Mutational analysis of a minibinder against transcription elongation factor GreA

The binder covered two regions of GreA: a helical surface rich in charged side chains, and a patch of strands and loops presenting valine, proline and tyrosine among polar groups.

Target sequence: MASSIINKFPMTREGFENMQAELEKLKEEKPSVIQAISDARDQGDLSENAEYHAARERLGFIEGRIMEIESKLSHAEVIEVKNLSGDSVIFGATVTLRMLSDNNGEVEYVYKVVGEYEADVSKQLISTSSPLGSALIGKKVGEYVEVTVPNGEKLYKIVKIEFK

Starting binder, 87 residues: SSELAKEIRRKVLKEKYNELLNKAVYITDPEEFREEAREILRLILENKDDPELVEELLELMRNVLPQYIDEEEFEEVLAEVEEEFEQ

The two are predicted to dock like this:
């Protein structure tokens, strides 16, 4: 009963589609990686062949990632962010922040708040469970947010909230 | 082929880098964070024979890290790791 309710995790429509596309690309890549293993084997000494070891490692990643994606897609509750609205940071919000420790205070950071399944800081996608994401949930434009980081605390001002 | 092998090595490095970077942003302990940052930088600098990739990954790291440590501390860690690779 409780486990069936907890087994669904929110994912944006875009995140779901991107994950499906990644799954297809991984399945398409797999034969070429297998070929690279075979080609490296034909070159001789496998124990010292960096190309062979890289291809084996990539194959392991591909196989593991395929399983992970299939599991995540099967447990995803897809949410259309464009249908969301409100004045507070919730799942799917794109938040513009200004960090107050910046010398000139003009640098803005833009993050989309998402679930753990699609979080990727290199793409400015932060999880609702991350230090920054959890501190943002429920806040409104003009509010200040304090986040604990390795070298102390960072203070942000929320400048804008969008659903896009 | 040699071009395919190079492409695979770049993909392996980028996936490892991304996993470590996304783990690092959850760390709040200073010593643990510095050690994770060193691990990421070692991963990058082990691939000095691909300078375009190294520059790409360092730039990405610089875009993320100011939210988590100050720039002076990051440059200090980078210099420490760079000394390891000047042998």
């Amino acid at each position: 009963m409780a486990s069936s309710i907890i087994n669904k995790f929110p994912m944006t429509r875009e995140g779901f589609e991107n994950m499906q596309a990644e799954l297809e690309k991984l399945k398409e890549e797999k034969p070429s990686v297998i070929q690279a293993i075979s080609d490296a084997r034909d070159q001789g000494d496998l124990s010292e062949n960096a190309e062979y070891h890289a291809a084996r490692e990539r194959l392991g990643f591909i196989e593991g990632r395929i399983m992970e994606i299939e599991s995540k897609l099967s447990h995803a509750e897809v949410i259309e962010v464009k249908n969301l609205s409100g004045d507070s940071v919730i799942f799917g919000a794109t938040v513009t922040l200004r960090m107050l420790s910046d010398n000139n205070g003009e640098v803005e950071y833009v993050y989309k708040v998402v679930g753990e399944y699609e979080a990727d800081v290199s793409k400015q996608l932060i999880s609702t469970s991350s230090p920054l994401g959890s501190a943002l949930i429920g806040k409104k434009v003009g509010e200040y947010v304090e986040v604990t980081v390795p070298n102390g605390e960072k203070l942000y001002k929320i400048v804008k909230i969008e659903f896009k | 082929s040699s071009e395919l092998a190079k492409e695979i090595r770049r993909k392996v490095l980028k996936e490892k880098y991304n996993e470590l970077l996304n783990k690092a942003v959850y760390i709040t302990d200073p010593e643990e964070f510095r050690e994770e940052a060193r691990e990421i930088l070692r991963l990058i600098l082990e691939n000095k024979d691909d300078p375009e990739l190294v520059e790409e990954l360092l730039e990405l790291m610089r875009n993320v890290l100011p939210q988590y440590i100050d720039e002076e501390e990051f440059e200090e860690v980078l210099a420490e790791v760079e000394e390891e690779f000047e042998q």

All structures and outcomes were computed rather than measured, with each mutation judged by how a model rated the predicted interface. Each design was made from, and compared with, the best sequence so far, called the incumbent.

The first design, K11Y+E15S, altered binder helix 1. K11 formed a salt bridge with target E29 and lay against the like-charged R58, while E15 rested on target F61. The design ranked far worse, and the binder could not be placed reliably. Loss of the charge pair, of the cover over F61, or of both may have been responsible.

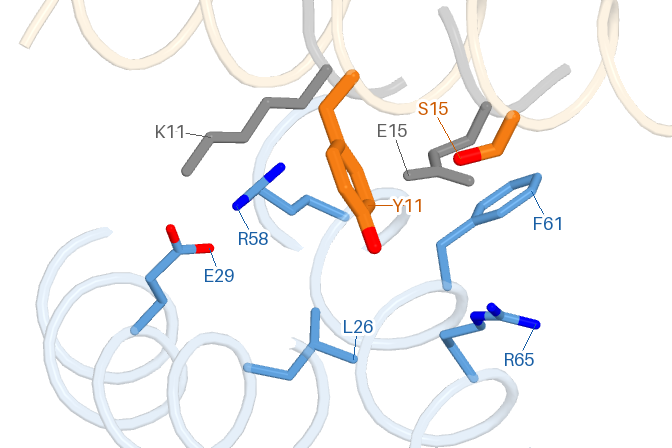
K11Y+E15S near target E29, R58 and F61, with old side chains in gray, new ones in orange and target residues in blue. Here and below, any dashes link polar atoms that lie close in one sampled model; a bond that most other predictions lack is treated as absent in the text.

In A5R+E15N, the mutations replaced an alanine that sat against target E51 and the glutamate on target F61. Predicted binding fell sharply, leaving no dependable model of the complex. Arginine may have been too bulky despite the nearby acid, or asparagine too short to cover the ring.

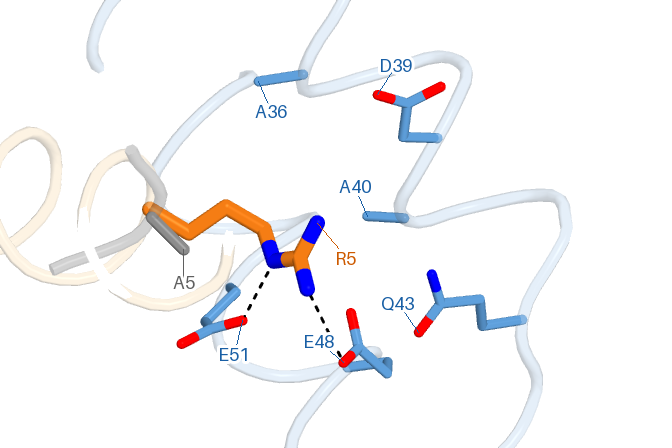
A5R beside target D39, E48 and E51.

K11Y+N18D changed the lysine paired with target E29 and an asparagine hydrogen-bonded to target S122. It ranked far below the incumbent, with its binding mode uncertain. Both mutations made the binder more negative near target acids, E29 and D120, which offered one possible explanation.

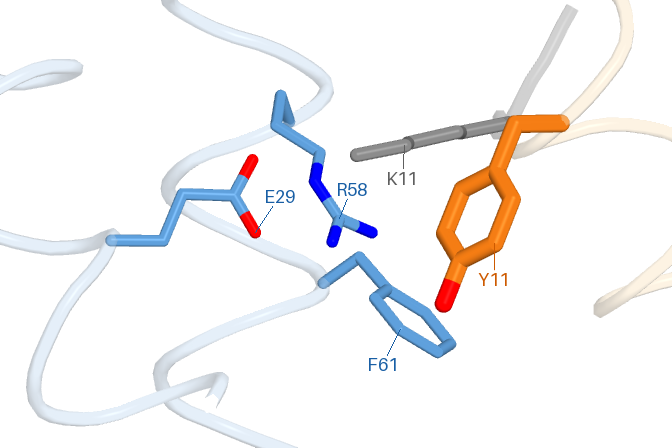
K11Y with target E29, R58 and F61.

V25L enlarged a helix 1 valine that met target V121, as did binder L21 and V64. This mutation alone was predicted to diminish binding greatly, and no trustworthy arrangement emerged. Leucine is also hydrophobic, so the likely problem was its length or shape in a closely fitted cluster.

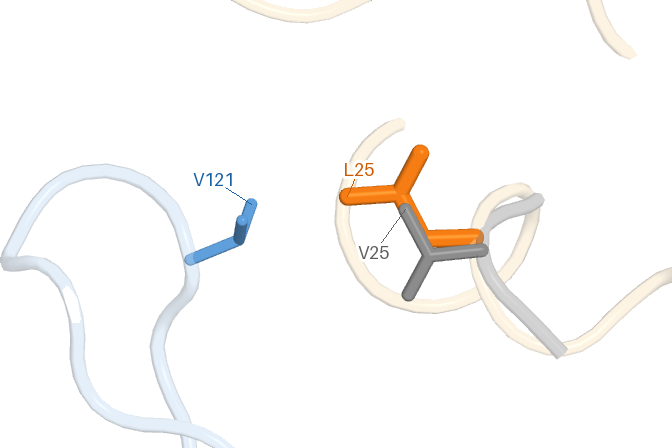
V25L next to target V121.

E15Q exchanged the glutamate lying on target F61 for its neutral amide. The ranking was essentially unchanged, and the mutation was not kept. Q15 stayed on F61 and added a hydrogen bond to target R58, suggesting that a negative charge was dispensable when side-chain length was preserved.

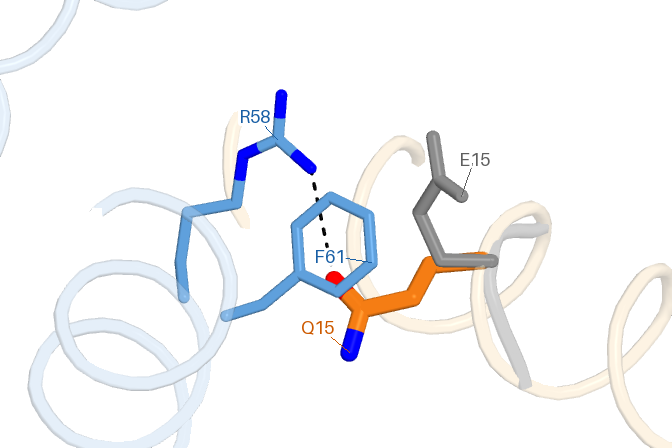
E15Q alongside target R58 and F61.

In binder helix 3, Q67P replaced a glutamine that contacted target Y109 and hydrogen-bonded to Y111. The design ranked better and became the incumbent. P67 kept the Y109 contact, and a backbone hydrogen bond to target Y156 took the place of the bond to Y111. Proline's rigid ring may have held the backbone in a shape suited to these tyrosines.

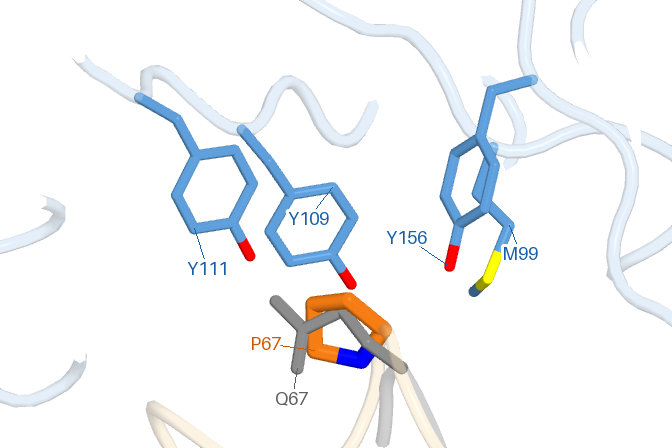
Q67P among target M99, Y109, Y111 and Y156.

R9V+N22I was made on the Q67P background. R9 only grazed target A54, whereas N22 lay against target D120 and V121, hydrogen-bonding to the former and to the backbone of the latter. The pair was expected to hurt binding badly, and the binder's position was unresolved. Isoleucine's side chain cannot make those bonds, a plausible cause, although R9V was not tested separately.

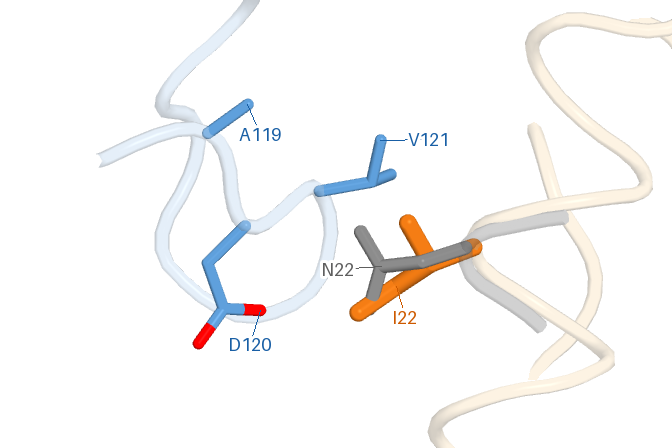
N22I at target A119, D120 and V121.

I8T+N22L changed the same asparagine together with an isoleucine seated against target A54 and R58. It ranked far worse. T8 retained R58 but lost A54, and L22 met target A119 without the former hydrogen bonds. Bonds from binder N18 to target S122 and from binder E73 to target N151 also disappeared, while binder V12 and Y26 gained contacts with target F61 and S129, respectively. The interface appeared to have shifted, through either mutation or both.

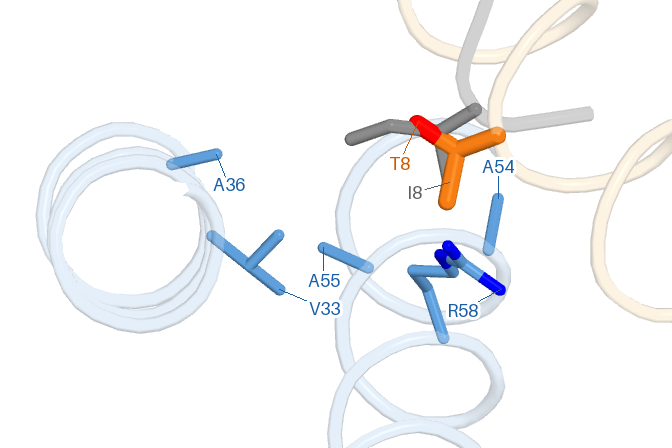
I8T near target A54, A55 and R58.

V12F put an aromatic ring in place of a valine nestled against target E57 and R58. It was predicted to diminish binding. Despite its size, F12 only brushed E57, which suggested that the ring could not fit where the valine had.

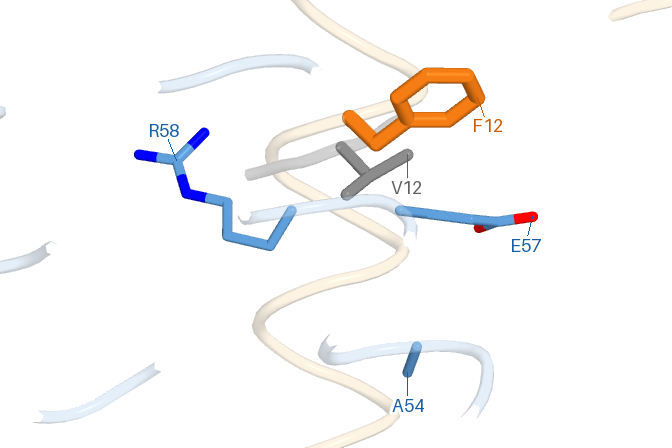
V12F with target A54, E57 and R58.

L4F+N18T replaced a leucine in faint contact with target S32 and A36, and the asparagine bonded to target S122. The design ranked level with the incumbent, which was retained. F4 settled more fully on S32 and A36, while T18 lost the hydrogen bond and only skimmed target D120 and S122. A gain may have offset a loss, or neither mattered much.

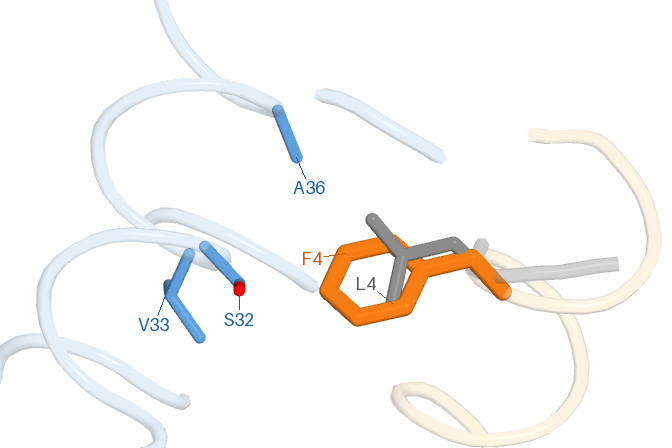
L4F beside target S32, V33 and A36.

T28V swapped a hydroxyl for a methyl group on a binder loop residue that leaned on target T148. Predicted binding stayed about the same, and the mutation was dropped. V28 made glancing contacts with target P131, T148, V149 and P150, probably too loose to reward a more hydrophobic side chain.

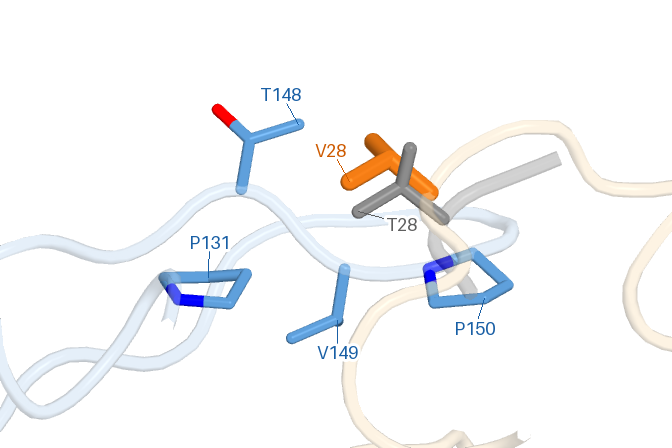
T28V near target P131, T148, V149 and P150.

E19R+P66A reversed the charge of a helix 1 residue with no consistent target partner and replaced a helix 3 proline at the fringe of target M99, Y109 and K154. The combination was predicted to boost binding, and both mutations joined Q67P in the incumbent. R19 still had no consistent partner and A66 only grazed M99 and Y109, but binder Y68 now met target V149 and binder D70 formed a salt bridge with target K154. The benefit therefore seemed indirect. Removing one of two consecutive prolines may have let this segment settle, although the contributions of the two mutations could not be separated.

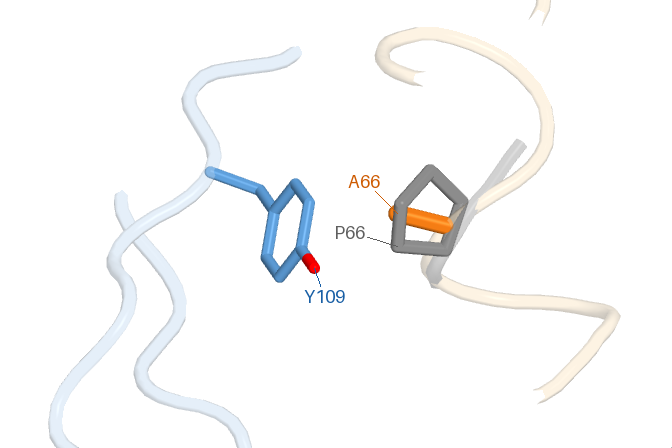
P66A next to target Y109.

L21M+Y68T altered the binder residues lying against target V121 and V149, respectively. It ranked far worse than the incumbent. M21 scarcely reached V121, and T68 contacted target P150 instead of V149. Looser hydrophobic packing at either valine could have accounted for the decline.

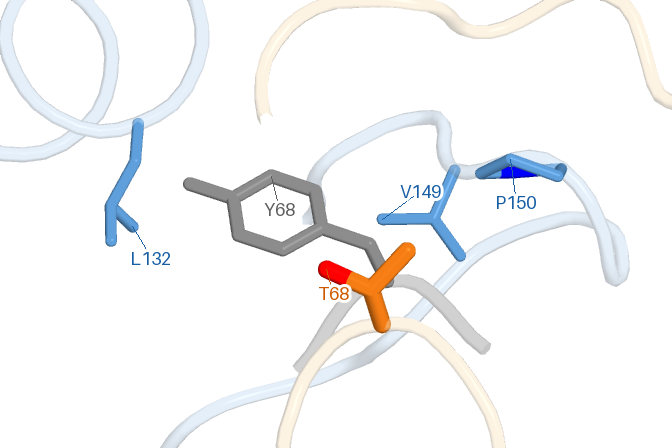
Y68T with target L132, V149 and P150.

Y26M replaced a helix 1 tyrosine that spanned target S130 and P131. It was expected neither to help nor to hurt, and the incumbent stood. M26 kept only the S130 contact, so the ring's contact with P131 appeared dispensable.

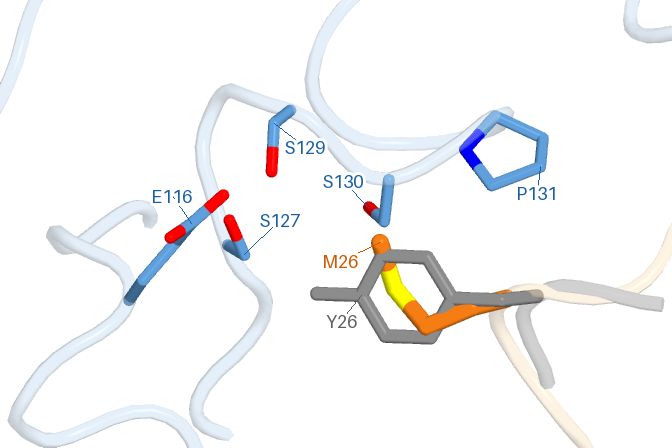
Y26M near target S129, S130 and P131.

L4Q introduced a polar side chain where leucine lightly touched target S32 and A36. The design ranked about the same and was not carried forward. Q4 hydrogen-bonded to the backbone of S32, but a bond at the edge of an interface may gain little over one to water.

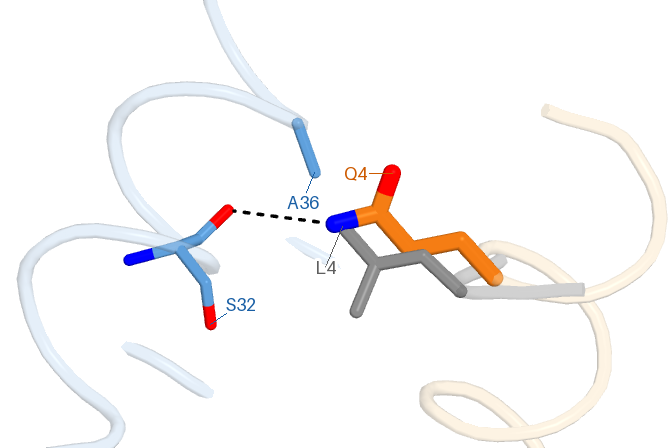
L4Q beside target S32 and A36.

N63R lengthened a helix 3 residue that had no persistent contact with the target. Predicted binding was little changed, leaving the incumbent in place. R63 just reached target Y109, apparently too lightly to matter.

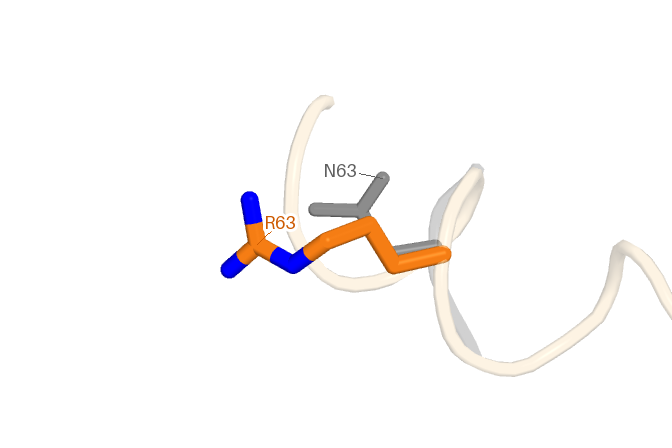
N63R, with no target residue close enough to be drawn.

D70E added a methylene group to the binder loop aspartate paired with target K154. It ranked on a par with the incumbent and was not adopted. E70 preserved the salt bridge, presumably because the loop and the flexible lysine could accommodate either length.

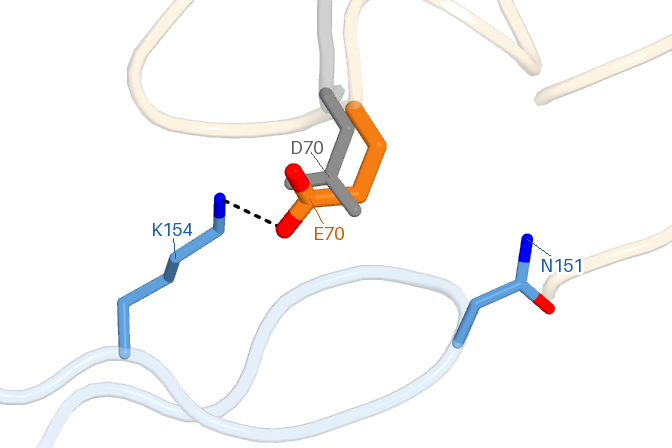
D70E with target N151 and K154.

The best design overall was E19R+P66A+Q67P, which ranked far better than the start and had a confidently predicted interface.

Final sequence: SSELAKEIRRKVLKEKYNRLLNKAVYITDPEEFREEAREILRLILENKDDPELVEELLELMRNVLAPYIDEEEFEEVLAEVEEEFEQ

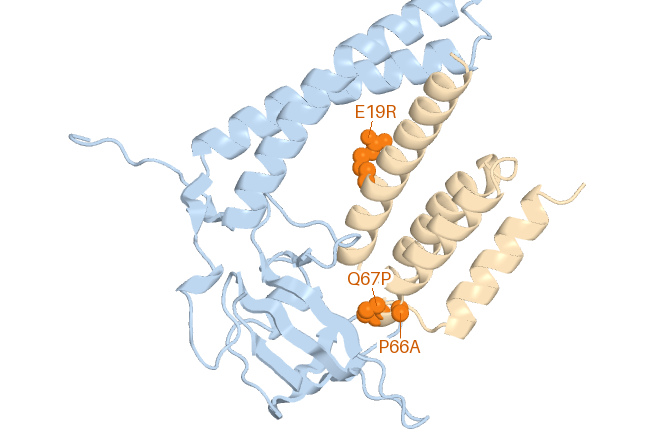
The whole final complex, with the target in pale blue, the binder in pale orange and the E19R+P66A+Q67P side chains as orange spheres.

On the helical surface of GreA, the predictions favored a binder with compact aliphatic side chains: A5 against target E51, I8 against A54, A55 and R58, and V12 against E57 and R58. Binder K11 and K16 paired with target E29 and E57, and either glutamate or glutamine at position 15 covered target F61. Around target V121, the favored arrangement was a close-fitting hydrophobic group of binder L21, V25 and V64, with N22 hydrogen-bonding to target D120 and the V121 backbone.

On the remaining strands and loops, the predictions favored proline at binder position 67 against target Y109 and Y156, accompanied by the A66 and R19 pair. Binder P30 and F33 covered target P150, Y68 met target V149, E73 bonded to target N151, and either acid at position 70 paired with target K154. Binder positions 4, 26, 28 and 63 tolerated the mutations tried without clear gain. The predictions argued most directly against added bulk at positions 12 and 25. They also disfavored hydrophobic replacements for N22, tyrosine at 11, short side chains at 15 and threonine at 8 or 68, although that evidence came only from paired mutations.